# Fitting a nanobody to the helices and loop of a PadR regulator

A protein surface that mixes aromatic rings with charged side chains poses an awkward chemical problem. A binder can gain by covering the rings, but any polar group it buries along the way loses its water and needs a new partner. The target here, a PadR family transcriptional regulator from Actinophytocola sp., offered such a surface, spread over helices, strands and a loop.

Target sequence: METSQLLKGVLDLAVLAVLRDEDGYGYDVLRRLRQAGLEEVGDASVYGTLRRLFNAGALTSYVVPSEEGPHRKYYGLNDTGRQRLAESGKTWRAFADTMDSLLGAAA

Starting nanobody: EVKLVESGGGLVQPGGSLRLSCAASGSTSSIELMGWYRQTPGKQRDLVADIFDDGDTVYGDSVKGRFTISRDNTKNTVYLQMNSLKPEDTAVYYCYGGLWSGKDYWGQGTQVTVSS

Backbone model:
């Protein structure tokens, strides 16, 4: 199973986790995901995930004005997004613990 | 690659109106921001108006209430309706396209001259 297939199941969670500590614009979120070890994540996947989470009501967005160049749209978590992160994080930890048990504890 | 082509510039009398268009072509599926900047000789480019793919807009203070930016995402085209034009609006107007990834593209510019 390729890493890209695993990512399809958890990219929403990863994006929520990145935004938990600090708001970010699209490329910044992608950069932070890759620095965390998700090096195969693509531009279009992150952009689509940000738009999906925003449309689902989990994110706020705002434009940062610039005097000299193009504006940037930042995303941040709202209360719904924080709740979704907490719930999905618990589900992931339970799933990961189960998989670790199946793969390693049988030895 | 994104290519931006402006049209609609020209000479107009004070109080007149003009409509600029800019069509984007190439790899356009990820254009988050489109807009217009203007430049007079010896000065930096100034924001005229920006519009995001979801419809959010930002206007420069000197054009608020007189200019309207709009965008047709199906044609990847941005428009600037300029009303109540003043001599100080005289400038080269540049189309701008900002990709989600942070890459920026600029058009070649179109001259707008407001003069009696």
């Amino acid at each position: 199973m390729e890493t890209s297939q695993l990512l399809k199941g958890v990219l929403d969670l990863a994006v929520l986790a990145v935004l938990r500590d600090e708001d970010g614009y699209g490329y910044d979120v992608l950069r932070r995901l890759r620095q965390a070890g998700l090096e195969e994540v693509g531009d279009a996947s992150v952009y689509g995930t940000l738009r999906r989470l925003f449309n689902a009501g989990a994110l706020t967005s705002y434009v940062v004005p610039s005097e000299e160049g193009p504006h940037r749209k930042y995303y941040g978590l709202n209360d719904t997004g924080r709740q979704r992160l907490a719930e999905s994080g618990k589900t992931w930890r339970a799933f990961a613990d189960t998989m670790d048990s199946l793969l390693g504890a049988a030895a | 690659e994104v290519k931006l082509v402006e049209s609609g510039g020209g000479l107009v009398q004070p109080g007149g109106s003009l409509r600029l268009s800019c069509a984007a072509s190439g790899s356009t599926s990820s254009i988050e921001l489109m807009g217009w900047y203007r430049q007079t000789p010896g000065k930096q480019r100034d924001l005229v108006a920006d519009i995001f793919d979801d419809g959010d807009t930002v206007y420069g203070d000197s054009v608020k209430g007189r200019f309207t930016i709009s965008r047709d995402n199906t044609k990847n085209t941005v428009y600037l309706q300029m009303n109540s034009l003043k001599p100080e609006d005289t400038a080269v107007y540049y189309c701008y396209g900002g990709l989600w990834s942070g890459k920026d593209y600029w058009g070649q510019g179109t001259q707008v001259t407001v003069s009696s």

Structures and outcomes alike were computed, not measured, so each change in binding reflects a model's rating of the interface. Residues are numbered sequentially along each chain, not by an antibody scheme. Every substitution was made in the nanobody, and each mutant was compared with the reference, the best design up to that point. The first reference was the starting nanobody, which the model could not place confidently on the target.

## 1. Tyr96Phe

This substitution removed the hydroxyl from a CDR3 tyrosine that had no dependable contacts. The mutant scored about level with the reference and was not kept. Phe96 rested against the target's Pro70, a natural partner for an aromatic ring, but that brought no overall gain.

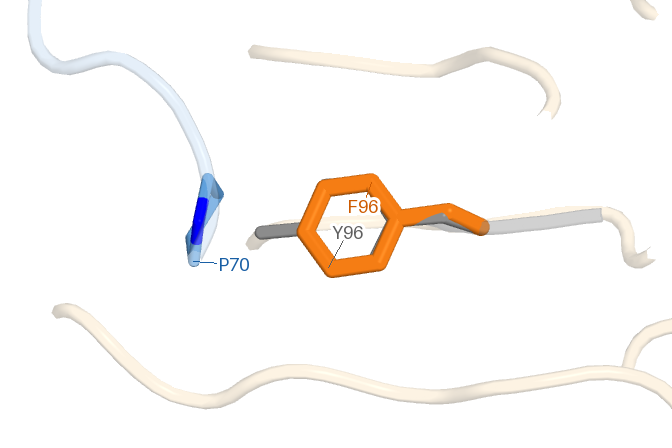
Tyr96Phe beside the target's Pro70, with the old side chain in gray, the new one in orange and target residues in blue. Only one of the repeated predictions is pictured each time, with dashes for its possible hydrogen bonds; a bond that most other predictions lack is treated as absent in the text.

## 2. Leu33Glu

In CDR1, a leucine with no established partner became an acid. The result scored below the reference, and its placement remained uncertain. Burying a carboxylate may have been costly, though no contacts were available to confirm it.

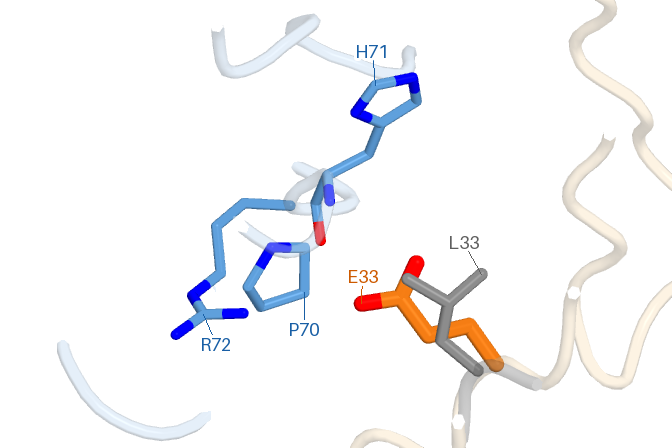
Leu33Glu with the target's Pro70, His71 and Arg72.

## 3. Phe52Leu

Phe52 in CDR2, also without reliable contacts so far, traded its ring for a branched side chain. This mutant scored below the reference and found no settled position. Leucine is still hydrophobic, so the ring's size or flatness may have mattered.

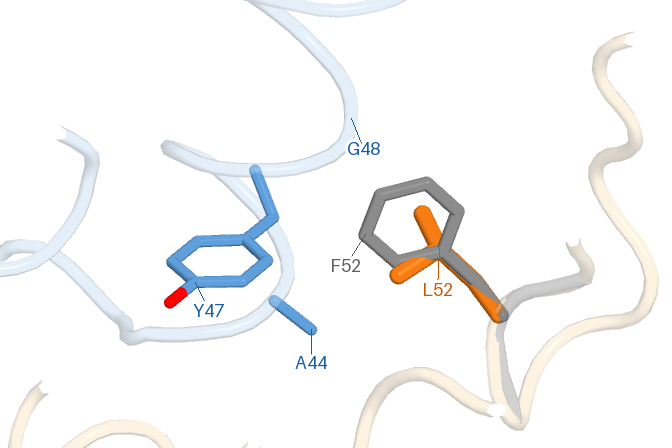
Phe52Leu near the target's Ala44, Tyr47 and Gly48, with the old binder laid onto the new pose.

## 4. Val58Asn + Asp104Asn

A CDR2 valine and a CDR3 aspartate, neither with a known partner, both became asparagine. The pair made no real difference, and the starting design remained the reference. With the complex still uncertain, little could be learned about either position.

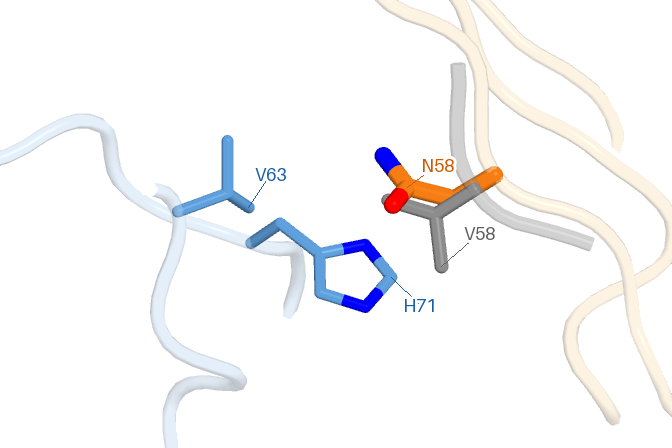
Val58Asn with the target's Val63 and His71.

## 5. Ser30Ile + Ser101Asn

Two serines without defined contacts were replaced, one in CDR1 and one in CDR3. The mutant scored above the reference and took its place.

The nanobody now had a credible pose, with Ile30 against the target's Tyr47 and Asn101 against its Tyr27. Isoleucine offers a tyrosine ring far more nonpolar surface than serine does, which may have helped. Neither substitution was tested alone, however, so the credit belongs to the pair.

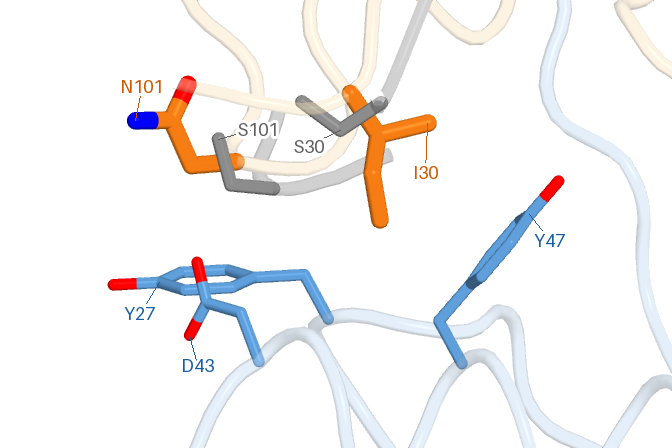
Ser30Ile + Ser101Asn with the target's Tyr27, Asp43 and Tyr47.

## 6. Trp100Met

Trp100 in CDR3 lay across a helical patch of the target formed by Gly26, Tyr27, Leu30, Asp43, Val46 and Tyr47. With methionine there, the design scored below the reference.

Met100 reached only Asp43 and Tyr47. Elsewhere, the nanobody's Leu47 met the target's His71, while Asn101 left Tyr27. A slim, flexible chain probably could not cover the patch as a ring did.

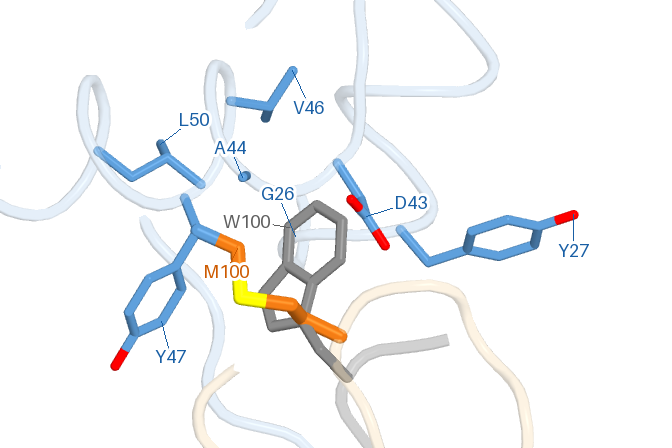
Trp100Met among target residues including Gly26, Tyr27, Asp43, Val46 and Tyr47.

## 7. Asp50Asn

Asp50 in CDR2 formed a hydrogen bond to His71 in the target's loop. Swapping its carboxylate for an amide gave a mutant that scored far below the reference and could no longer be placed reliably.

The two side chains are nearly the same size, which points to chemistry as the cause. Asparagine lacks the charge and turns one acceptor into a donor, and the pairing with His71 may have depended on either feature.

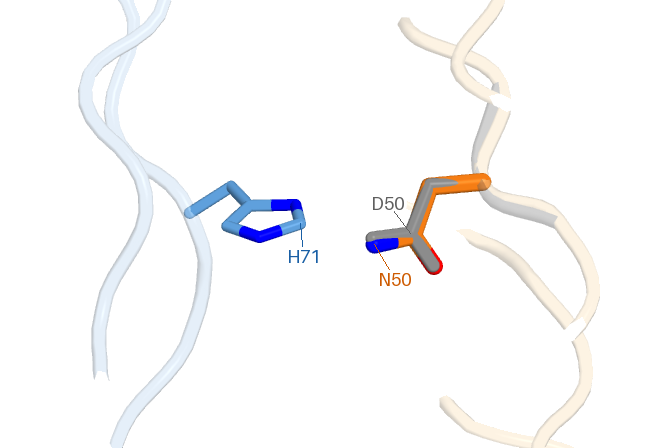
Asp50Asn beside the target's His71, with the variant laid onto the earlier design's pose.

## 8. Phe52Tyr

In the reference, Phe52 nestled against the target's Val63, His71 and Lys73. Adding a hydroxyl to its ring produced a design that scored below the reference, with no trustworthy pose. The extra oxygen may have been crowded or left without a partner. Together with the leucine result, this suggested a preference for a plain aromatic ring.

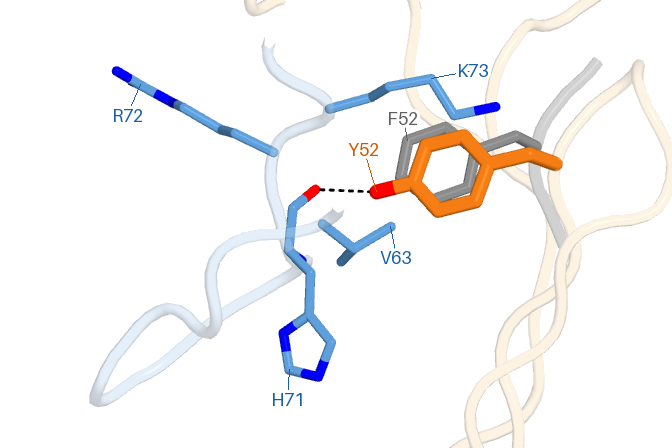
Phe52Tyr with the target's Val63, His71, Arg72 and Lys73.

## 9. Trp100Gln

The tryptophan covering the target's helical patch, from Gly26 to Tyr47, was changed to glutamine. The mutant scored far below the reference, and the model lost confidence in its placement. Glutamine gives up the ring, as methionine did, and also brings a polar amide toward Leu30 and Val46, which could explain the larger drop.

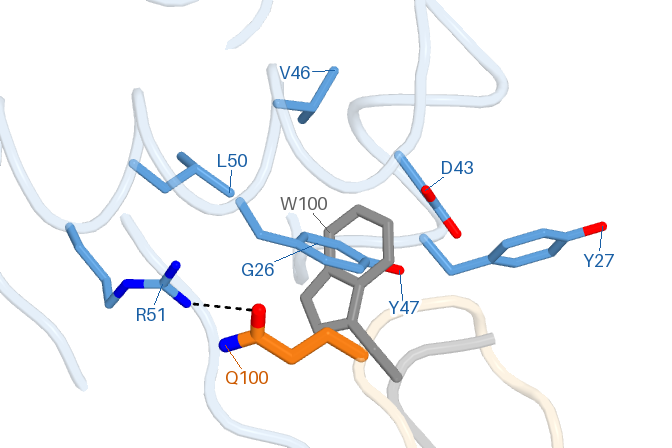
Trp100Gln among target residues including Gly26, Tyr27, Asp43, Val46 and Tyr47.

## 10. Asp54Ala + Asn101Phe

Asp54 in CDR2 made a salt bridge with the target's Lys73, and Asn101 touched its Tyr27. Making both nonpolar left the design scoring far below the reference, without a dependable pose. Losing the charge pair is a plausible cause, but the bulky phenylalanine could also have been responsible.

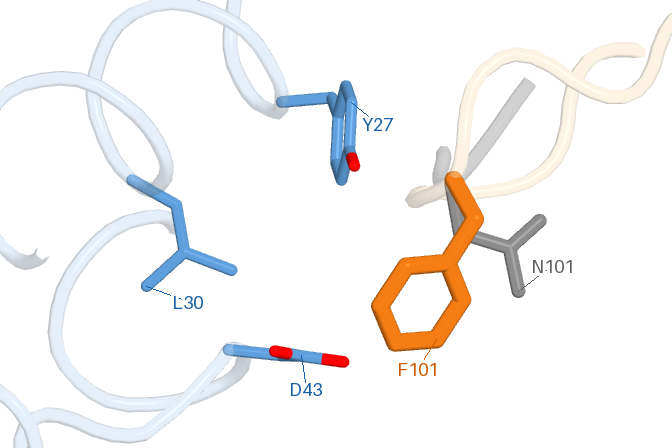
Asn101Phe with the target's Tyr27, Leu30 and Asp43.

## 11. Thr57Ala

Thr57 in CDR2 had no lasting contact with the target. Trimming it to alanine left the score essentially unchanged, and the reference stayed. Ala57 found no partner either, consistent with a position outside the interface.

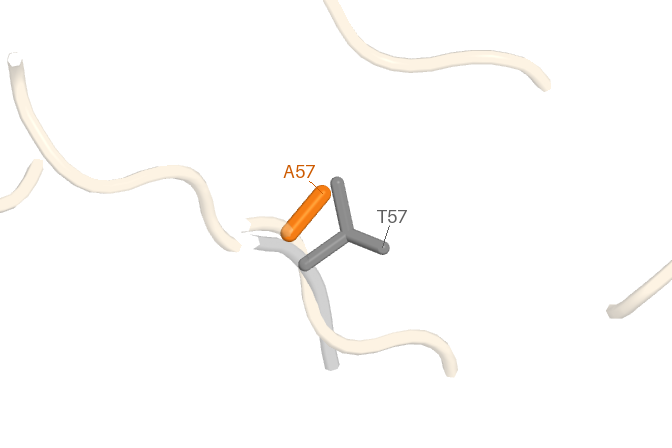
Thr57Ala, with no target residue close enough to be drawn.

## 12. Trp100Phe

Trp100, still spanning the target's Gly26, Tyr27, Leu30, Asp43, Val46 and Tyr47, was exchanged for a single ring. This design scored above the reference and was carried forward.

Phe100 kept Gly26, Asp43, Val46 and Tyr47, gave up Tyr27 and Leu30, and reached the target's Leu50. The nanobody's Val58 also met His71, while Asn101 lost Tyr27. A compact, wholly nonpolar ring apparently sat better between the helices, suggesting that fit counted for more than bulk.

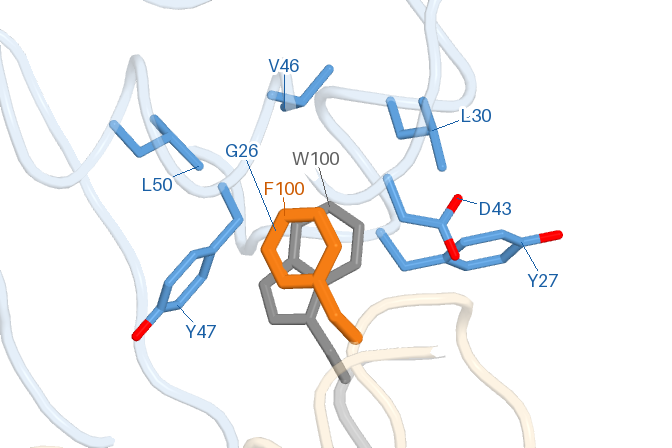
Trp100Phe among target residues including Gly26, Tyr27, Leu30, Val46, Tyr47 and Leu50.

## 13. Asp53Arg

Asp53 in CDR2 touched the target's Tyr47 and formed a hydrogen bond with it. The charge reversal to arginine scored above the reference and became the new one.

Arg53 lost the hydrogen bond but still lay against Tyr47. The neighboring Asp54 gained contact with the target's Arg51, and Phe100 formed a backbone-to-backbone hydrogen bond with Tyr27. Arginine's long chain and flat, positive tip suit an aromatic ring, though the gain may also have come from those shifts elsewhere.

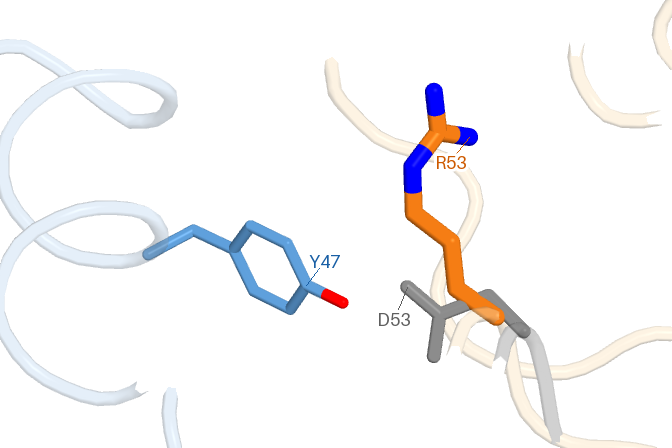
Asp53Arg beside the target's Tyr47.

## 14. Gly98Arg

Gly98 in CDR3, which had no steady contact with the target, was given an arginine side chain. The mutant scored above the reference and replaced it.

Arg98 formed a hydrogen bond to the backbone of the target's His71. The nanobody's framework residue Tyr37 also met Pro70, and Asp56 met Lys73, while Leu33 left His71 and Phe100 lost its backbone bond to Tyr27. Arg98 sat close to the target's Arg72, a pairing of like charges, but the added hold on the loop apparently outweighed any repulsion.

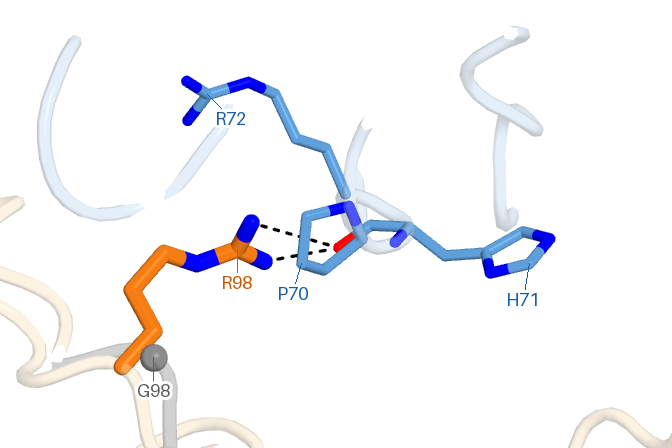
Gly98Arg with the target's Pro70, His71 and Arg72.

## 15. Phe100Tyr

Phe100 now contacted the target's Gly26, Leu30, Asp43, Val46, Tyr47 and Leu50. With a hydroxyl added, the design scored far below the reference.

Tyr100 lost both leucines, and Asp54 no longer packed against the target's Arg51. A polar tip probably could not settle into the most hydrophobic part of the patch. That would fit the whole series at this position, in which nonpolar phenylalanine fared best.

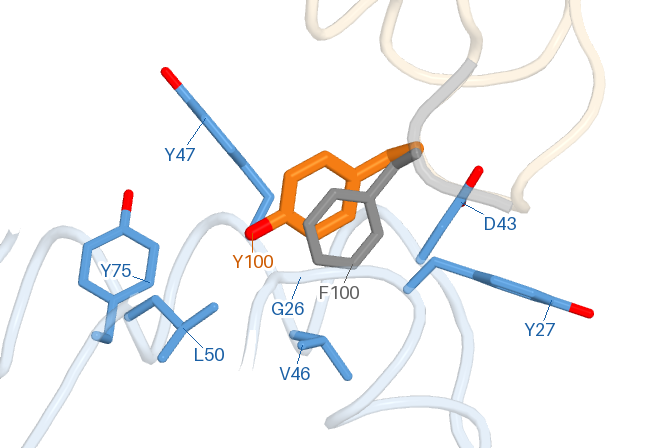
Phe100Tyr among target residues including Gly26, Asp43, Val46, Tyr47 and Leu50.

## 16. Phe52Val

Phe52, lying against the target's Val63, His71, Arg72 and Lys73, was shortened to valine. The mutant scored far below the reference and had no convincing pose. Valine was probably too small to span these residues. Leucine, tyrosine and valine had each fallen short of phenylalanine, suggesting that both ring shape and a nonpolar edge mattered.

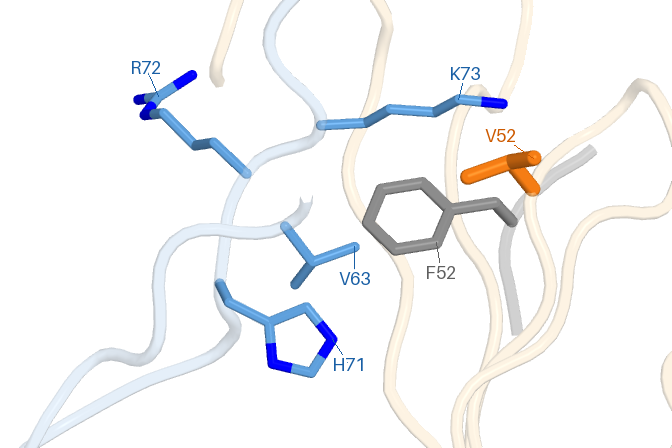
Phe52Val with the target's Val63, His71, Arg72 and Lys73.

## What this target wants from a binder

The best design was mutant 14, carrying Ser30Ile + Asp53Arg + Gly98Arg + Trp100Phe + Ser101Asn. It scored far above the starting nanobody and had a confidently predicted interface.

Final nanobody: EVKLVESGGGLVQPGGSLRLSCAASGSTSIIELMGWYRQTPGKQRDLVADIFRDGDTVYGDSVKGRFTISRDNTKNTVYLQMNSLKPEDTAVYYCYGRLFNGKDYWGQGTQVTVSS

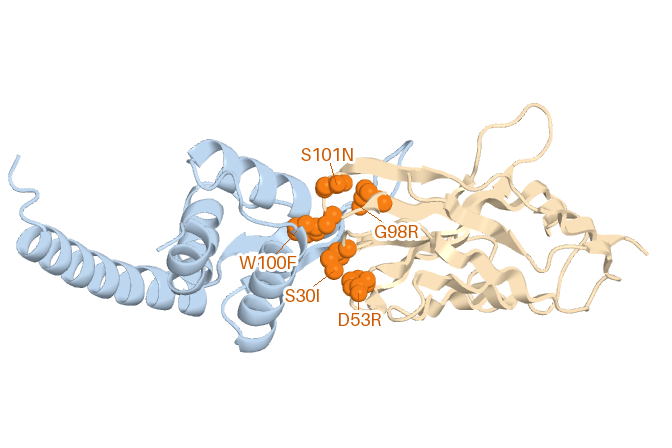
The whole final complex, with the target in pale blue, the binder in pale orange and the side chains that differ from the start as orange spheres.

The predictions favored two phenylalanines as the binder's anchors. Phe100 filled the helical patch lined by the target's Leu30, Val46, Tyr47 and Leu50, while Phe52 covered its Val63 and the stretch from His71 to Lys73. Around the target's Tyr47, they favored long side chains able to pack on the ring, the binder's Ile30 and Arg53, although Ile30 was only tested alongside Asn101.

At the target's loop, the predictions favored well-placed hydrogen bonds: the binder's Asp50 to both the side chain and backbone of His71, and Arg98 to its backbone. The binder's Leu33, Tyr37 and Tyr96 surrounded Pro70, and Val58 touched His71. Acids at binder positions 54 and 56 complemented the basic surface, both pairing with the target's Lys73 and Asp54 also with Arg51, while Ser29 formed a hydrogen bond to Asp43. None of these last three positions was tested alone.

The predictions argued against adding a hydroxyl to either anchor, replacing either ring with a nonaromatic side chain, neutralizing Asp50, or putting an acid at binder position 33.